# Tuning a minibinder against a DUF1854 protein

A loop phenylalanine, followed by proline, valine and alanines, marked the binding site on the target, a DUF1854 domain-containing protein from an unclassified Limnohabitans. The starting design, a 74-residue minibinder, laid its β-strands against this nonpolar loop and the charged surface around it.

Target sequence: MTQLMNFQFDQGSSGRWFYVSAEGRQHDNVLAVRSFPVAAPEEGIAIVDVDGKELLWISHLNLLTEALRANILKAMAQREFMPQILKLYGVSGFVAPSTWDIETDRGRTKLLLKGEEDIRRLSGTVLLVTDGHGVQFLIRDLAQMDRHSRKLLDRFL

Starting binder: MRRKRGKIYELKEPELDDDDDDDDDVVLTARYYEDEDGDKEYFYIVKRADGRAFVLPIIVTKDGEKYIFTQPLR

This is the structural model for those sequences.
Amino acid sequence: MTQLMNFQFDQGSSGRWFYVSAEGRQHDNVLAVRSFPVAAPEEGIAIVDVDGKELLWISHLNLLTEALRANILKAMAQREFMPQILKLYGVSGFVAPSTWDIETDRGRTKLLLKGEEDIRRLSGTVLLVTDGHGVQFLIRDLAQMDRHSRKLLDRFL
Amino acid sequence: MRRKRGKIYELKEPELDDDDDDDDDVVLTARYYEDEDGDKEYFYIVKRADGRAFVLPIIVTKDGEKYIFTQPLR
């Protein structure tokens, strides 16, 4: 039986999150932040106030009850903007600048690739693609990309 | 070394790359994650001179390049 952390993290009627410590101390207007969104997305989650003070360190999401984990994930998703590319549907051309029609975990969108230097390999299977507006898109695992997506990507790598 | 696959460390002397805003930012929290291959990802919470606080997850490649995912807290 996994020993679970004892605290509250809930959304109030205003839509703002609050945190209640194991000692019963309530902190309003708090945020959940992911410390290592690329290398360890489920480790090192911090609950912080808007002034940057760390209120709680969660070493791993698996230490949370299912209900707490869902709340933490929801709160992080409302603030994080690092879309993950799931699929490429097409590209406007294979010479930059090129517009990519992509599926992300935040929905379908278009990515403007200004130059091939904006595709950075963070590891053997992880790519960071920065679009023309500065939005950073993550390909978390090239090996999991479907054949069509990989065929399109290979033309730029 | 007693390292497993990936571990989190507290960073005692944090350095933000070329903070040229001319103001002294205050680092409130600094940690990094290091995997078995030596690749690092940094996490900072910084308070700027204007009083705004930011979250700065940073990835450093083996070539020393840094990629910053700045998120304001307000």

All structures and binding effects described here were predicted by computation, and none was measured. Each mutant was compared with the template, the best design up to that point. Mutations were always in the binder, and their contact partners in the target.

## 1. Ala53 to Val, Tyr67 to Phe, Arg74 to Asn

Ala53 touched target Asp51, while Tyr67 hydrogen-bonded to Arg120 and lay against Arg120, Leu122 and Leu128. The terminal Arg74 touched target Val50 and formed a salt bridge with Asp51.

The combination was predicted to be beneficial and became the template. Val53 and Phe67 kept the packing, and Asn74 hydrogen-bonded to the Val50 backbone. The lost hydroxyl and salt bridge appeared dispensable, although no single mutation could be credited.

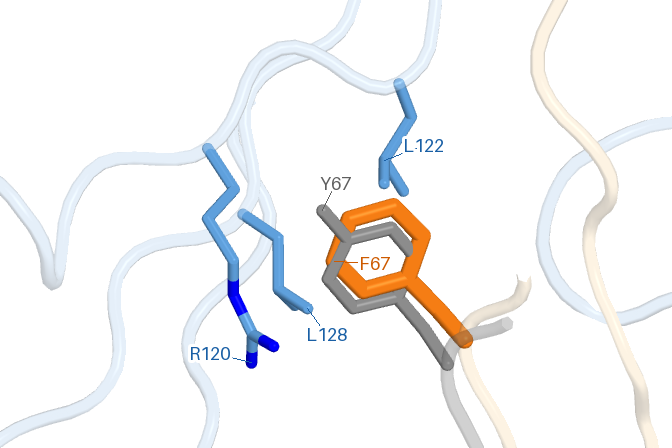
Tyr67 to Phe beside Arg120, Leu122 and Leu128, with the old side chain gray, the new one orange and target residues blue. Throughout, dashed lines are the polar contacts of just the one model drawn; the discussion ignores those that don't recur across predictions.

## 2. Arg31 to Asn, Val53 to His, Phe67 to Trp

Arg31, on strand 2, formed a salt bridge with target Glu54 and rested on Trp57. Val53 touched Asp51, and Phe67 covered the Leu122 patch.

The mutant ranked far lower and could not be placed reliably on the target. Loss of the arginine's charge and reach was one possible cause.

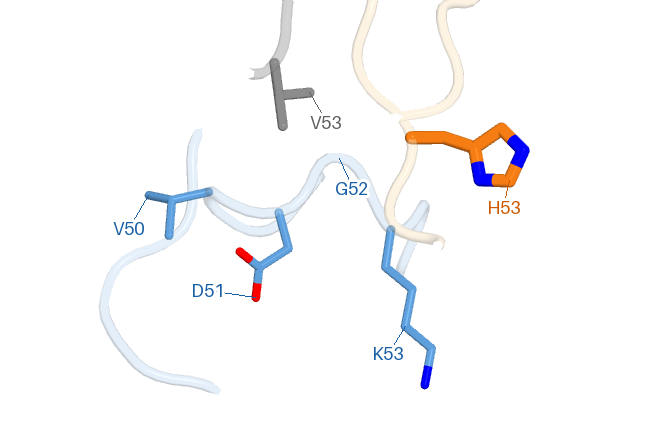
Val53 to His, overlaid on the earlier pose, near target Val50, Asp51, Gly52 and Lys53.

## 3. Pro57 to Asn

Pro57, on strand 4, lay against target Pro37. Its replacement was predicted to stabilize the complex and was carried forward.

Asn57 kept that contact and added a hydrogen bond to the Ser35 backbone, which proline could not donate. This probably outweighed binder Phe69 losing contact with Leu128 and Gln136.

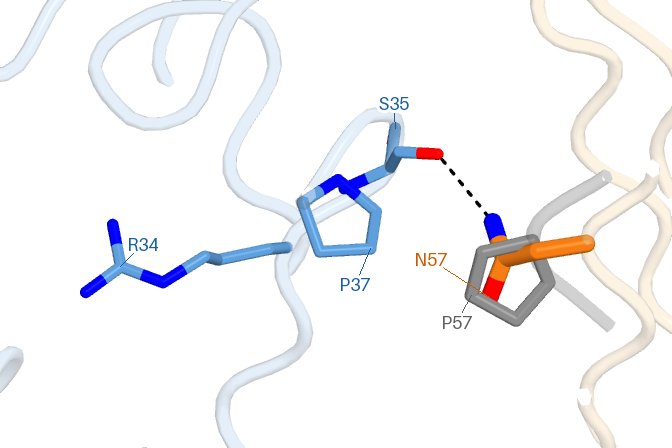
Pro57 to Asn beside target Arg34, Ser35 and Pro37.

## 4. Arg3 to Asn, Leu28 to Gly, Phe69 to Glu

Arg3 had no lasting partner, Leu28 touched target Gly52, and Phe69 touched Met82. The set was predicted to be neutral and was not adopted.

Glu69 still reached Met82, but neither Asn3 nor Gly28 engaged the target, and binder Glu65 lost its salt bridge to Arg120. The lost contacts seemed to contribute little, unless opposing effects cancelled.

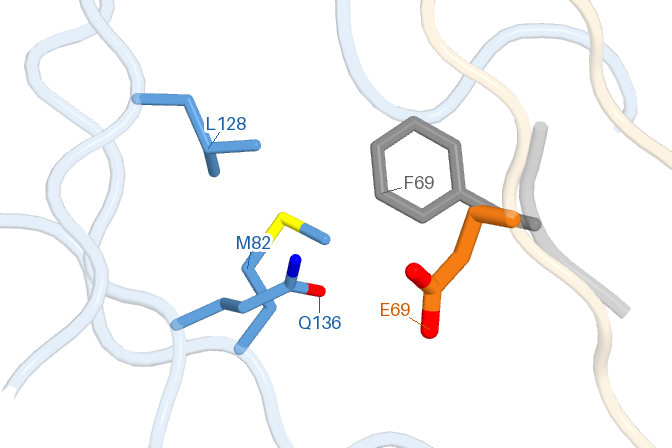
Phe69 to Glu near target Met82, Leu128 and Gln136.

## 5. Tyr33 to Leu, Phe43 to Gln, Asn57 to Leu

All three positions faced the target's phenylalanine loop. Tyr33 covered Phe36, Ala39 and Ala40; Phe43 covered Val33, Ser35 and Phe36; and Asn57 engaged Ser35 and Pro37.

The mutant ranked lower. Leu33 missed Ala40, Gln43 exchanged Val33 and Phe36 for a hydrogen bond to the Arg34 backbone, and Leu57 reached Phe81 but lost the Ser35 bond. The new contacts apparently did not repay a looser fit around the loop.

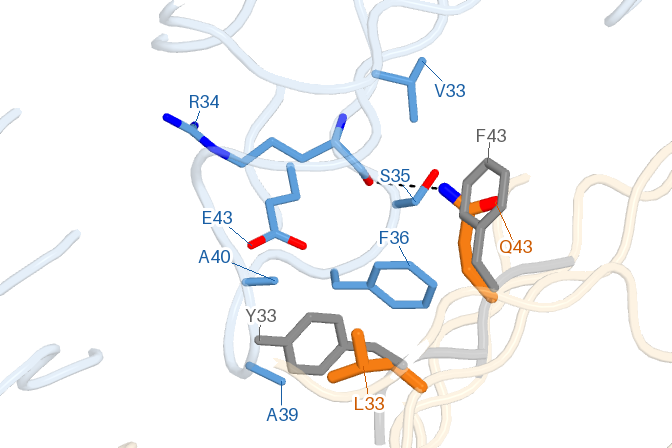
Tyr33 to Leu and Phe43 to Gln around target Val33, Arg34, Ser35, Phe36, Ala39 and Ala40.

## 6. Tyr33 to His

Tyr33, on strand 2, met target Phe36, Ala39 and Ala40. This mutation was predicted to be neutral, so tyrosine stayed. His33 retained Phe36 and Ala39, suggesting that a smaller ring sufficed and Ala40 mattered little.

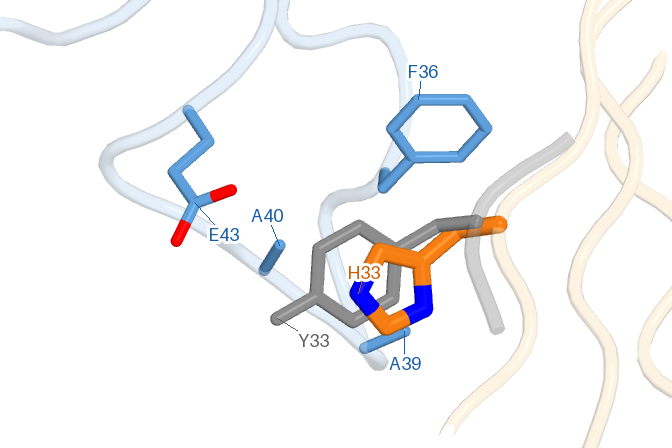
Tyr33 to His beside target Phe36, Ala39 and Ala40.

## 7. Glu41 to Gln, Phe43 to Trp, Leu73 to Phe

Glu41, on strand 3, lay against target Phe36, Val38 and Ala39 and hydrogen-bonded to the backbone at Val38 and Ala39. Phe43 covered Val33, Ser35 and Phe36, while Leu73 touched Leu31 and Val48.

The combination was predicted to be strongly deleterious. Trp43 kept its partners and Phe73 gained some, but Gln41 retained only Phe36, and binder Asn57 and Ile59 lost Pro37 and Val38, respectively. A carboxylate may have suited the loop's backbone NH groups better than an amide, though the added bulk could also have interfered.

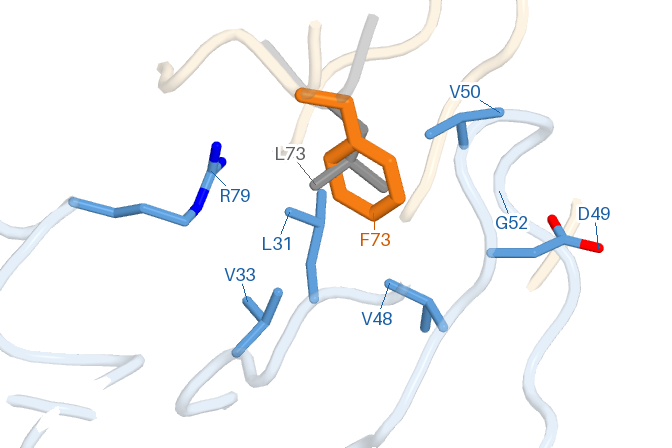
Leu73 to Phe among target Leu31, Val33, Val48, Gly52 and Arg79.

## 8. Ile45 to Lys

Ile45, on strand 3, rested on target Gly52. The mutant ranked level with the template and was set aside. Lys45 kept the contact and hydrogen-bonded to the Gly52 backbone, a gain perhaps offset by the cost of ordering and desolvating lysine.

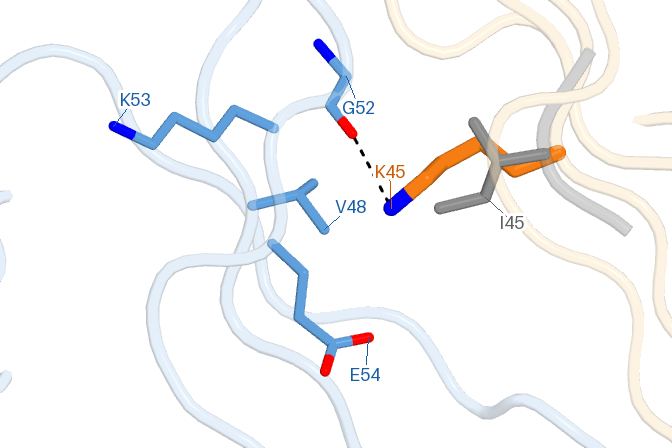
Ile45 to Lys near target Val48, Gly52, Lys53 and Glu54.

## 9. Arg31 to His

Arg31 paired with target Glu54 and leaned on Trp57. Histidine was predicted to destabilize the complex.

His31 touched Phe36 and Trp57 but offered Glu54 only a hydrogen bond, and binder Phe43 lost Phe36. A short, mostly neutral ring was probably a poor substitute for a long cation.

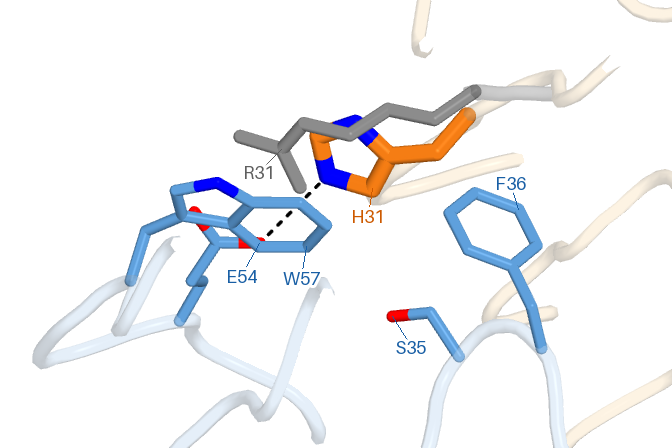
Arg31 to His beside target Phe36, Glu54 and Trp57.

## 10. Arg31 to Lys, Glu41 to Ile, Glu65 to Leu

Arg31 and Glu65 formed salt bridges with target Glu54 and Arg120, respectively, and Glu41 bonded to the loop backbone.

This mutant ranked far lower, with no dependable binding geometry. Lysine preserved the positive charge, but isoleucine could not accept the loop's hydrogen bonds, making position 41 a plausible, unproven cause.

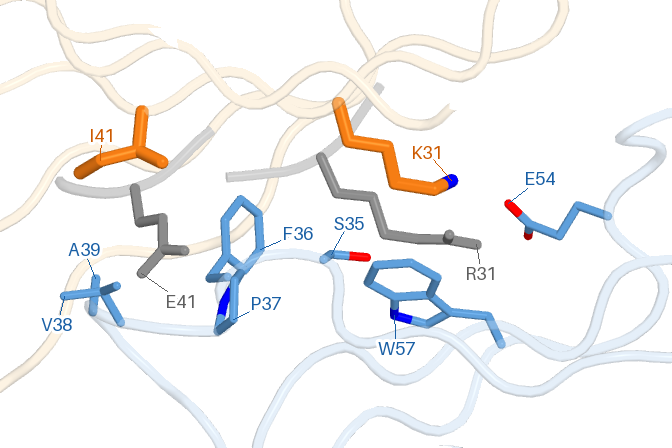
Glu41 to Ile and Arg31 to Lys near target Phe36, Val38, Ala39, Glu54 and Trp57.

## 11. Phe67 to Trp

Phe67, on strand 5, touched target Arg120 and Leu122. Tryptophan was predicted to be neutral and was not retained. It additionally reached Leu128, so the patch appeared to tolerate bulk without rewarding it. This mutation alone thus did not explain mutant 2.

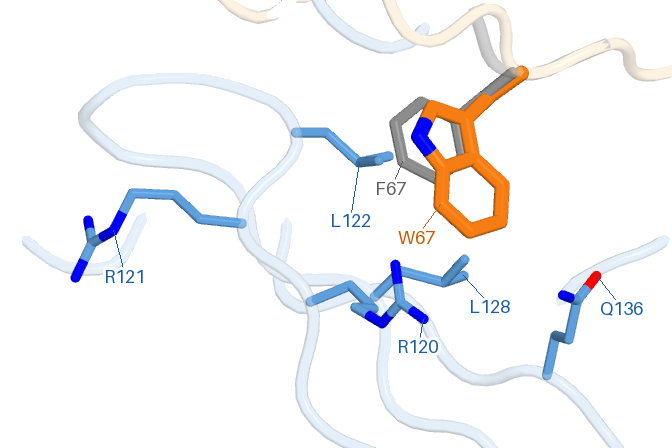
Phe67 to Trp against target Arg120, Leu122 and Leu128.

## 12. Phe69 to Tyr

Phe69, on strand 5, contacted target Met82. The ranking hardly moved, and the template stood.

Tyr69 added Pro37 and Val38, and binder Lys47 paired with Asp51, but binder Asn57 lost Pro37. Packing may have been redistributed more than improved.

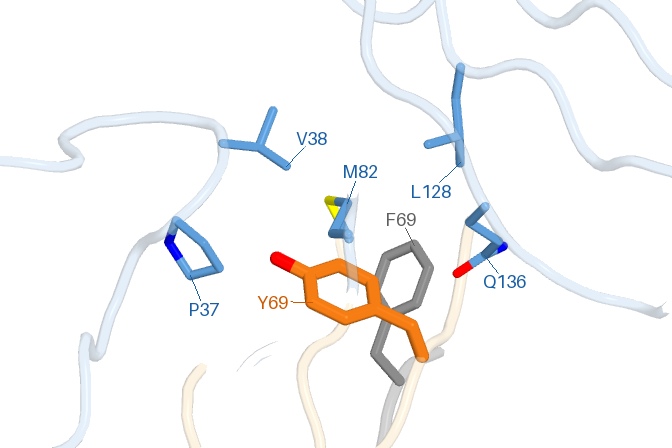
Phe69 to Tyr near target Pro37, Val38 and Met82.

## 13. Tyr33 to Phe, Glu41 to Val, Asn57 to Gln

Tyr33 lay against the target's Phe36 loop, while Glu41 and Asn57 hydrogen-bonded to its backbone.

The mutations were predicted to destabilize the complex greatly, and no trustworthy arrangement emerged. Since position 33 had tolerated histidine, disrupted backbone recognition at 41 or 57 seemed the likelier cause.

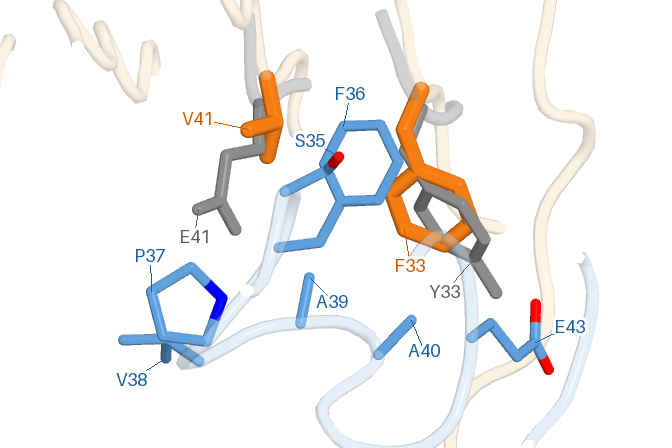
Glu41 to Val and Tyr33 to Phe beside target Phe36, Val38, Ala39 and Ala40.

## 14. Arg31 to Lys, Glu41 to Leu, Phe43 to Leu

Arg31 engaged target Glu54 and Trp57, while Glu41 and Phe43 both met the Phe36 loop.

The set was predicted to be highly deleterious, leaving the binder's placement uncertain. Removal of the Glu41 carboxylate was again a suspect, but could not be separated from the other changes.

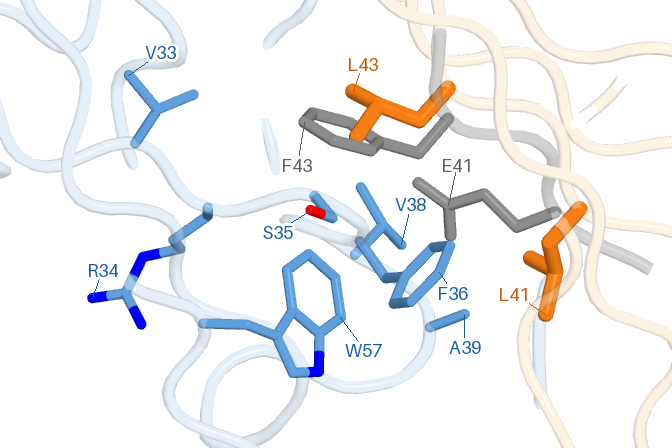
Glu41 to Leu and Phe43 to Leu near target Val33, Ser35, Phe36, Val38 and Ala39.

## 15. Gln71 to Arg

Gln71, on strand 5, only grazed target Val33 and Arg79. The mutant ranked higher and became the template.

Arg71 hydrogen-bonded to the Arg34 backbone and lay against Phe81, and the backbone of binder Leu73 gained a bond to Arg79. The longer side chain probably bridged a gap that glutamine had left open.

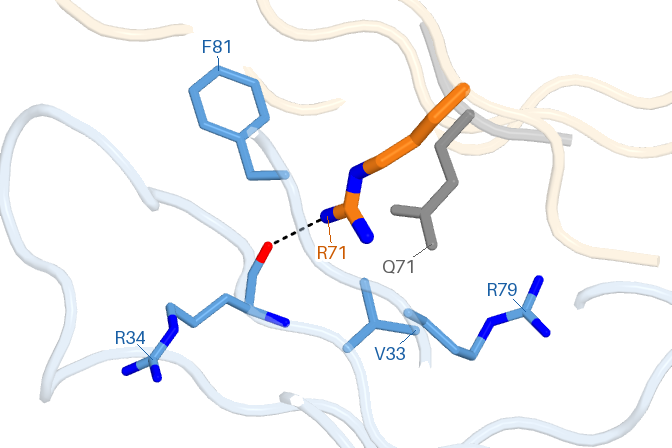
Gln71 to Arg among target Val33, Arg34, Arg79 and Phe81.

## 16. Arg31 to Glu

Arg31 still engaged target Glu54 and Trp57. Reversing its charge was predicted to destabilize the complex severely.

Glu31 touched Phe36 and Trp57 but sat close to the negative Glu54. Binder Ile8 lost both aromatic partners, and binder Phe43 lost Phe36, suggesting that repulsion disturbed the surrounding packing.

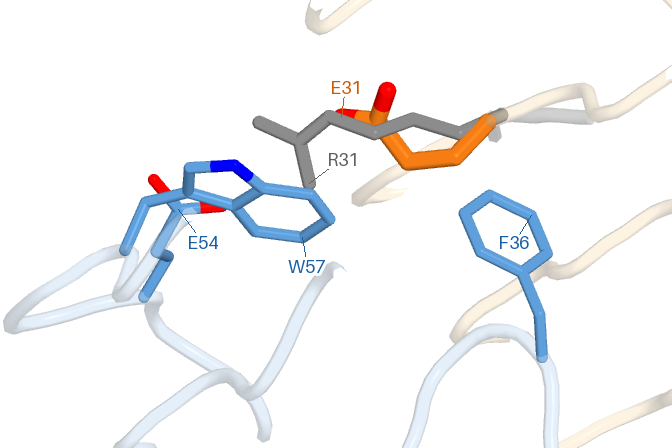
Arg31 to Glu beside target Phe36, Glu54 and Trp57.

## 17. Asp39 to Asn

Asp39, on strand 3, brushed target Ser123. The mutation was predicted to be neutral and was left out. Asn39 made only marginal contact with Leu122 and Ser123, consistent with a peripheral position where charge mattered little.

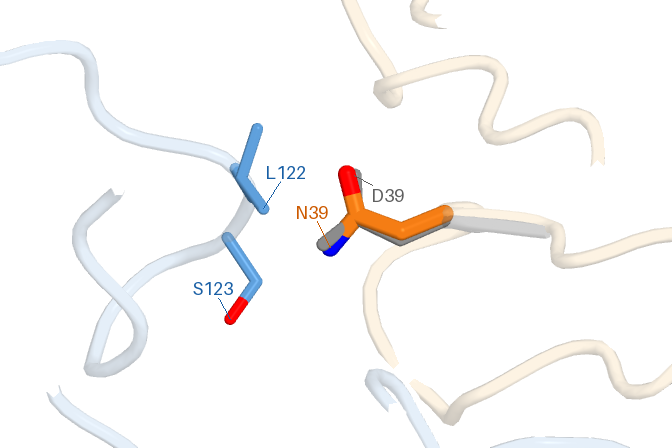
Asp39 to Asn near target Leu122 and Ser123.

## 18. Asn74 to Gln

Asn74 touched target Val50 and hydrogen-bonded to its backbone. The mutant ranked about equally, so asparagine remained. Gln74 kept the packing but lost the bond, for which a new contact between binder Leu73 and Val50 may have compensated.

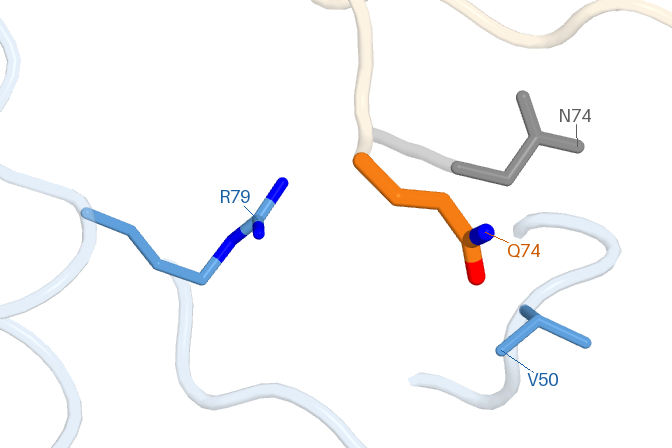
Asn74 to Gln near target Val50 and Arg79.

## What the predictions favored

Mutant 15 was the best design overall and ranked far higher than the start. It carried Val53, Asn57, Phe67, Arg71 and Asn74.

Final binder: MRRKRGKIYELKEPELDDDDDDDDDVVLTARYYEDEDGDKEYFYIVKRADGRVFVLNIIVTKDGEKFIFTRPLN

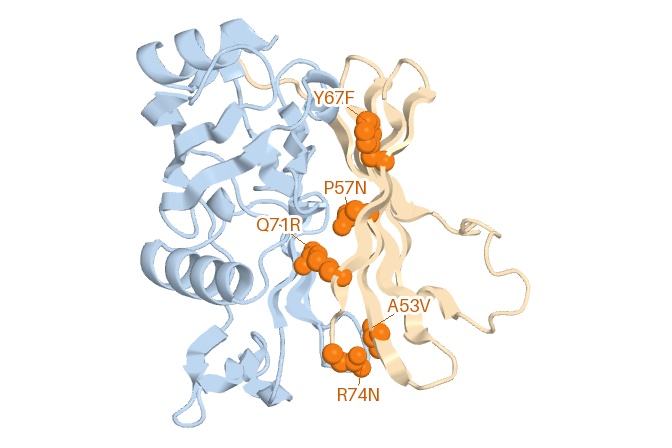
The final complex, with the target pale blue, the binder pale orange and side chains that differ from the start as orange spheres.

The predictions favored a binder that surrounded the target's Phe36 loop with rings, at positions 33 and 43, while satisfying the nearby backbone with polar side chains. Asn57, bonding to target Ser35, and Arg71, bonding to Arg34 beside Phe81, were each predicted to help individually. Position 31 favored arginine, a long cation reaching target Glu54 and Trp57. Glutamate appeared preferred at 41, where every replacement accompanied a large predicted loss, though none was tested alone.

Either phenylalanine or tryptophan served at 67, and the changes tried at 39, 45 and 69 made little difference, even when they added contacts. The changes to avoid, by these predictions, were shortening Arg31 or reversing its charge, removing the Glu41 carboxylate, and exchanging hydrogen bonds to the loop backbone for nonpolar bulk.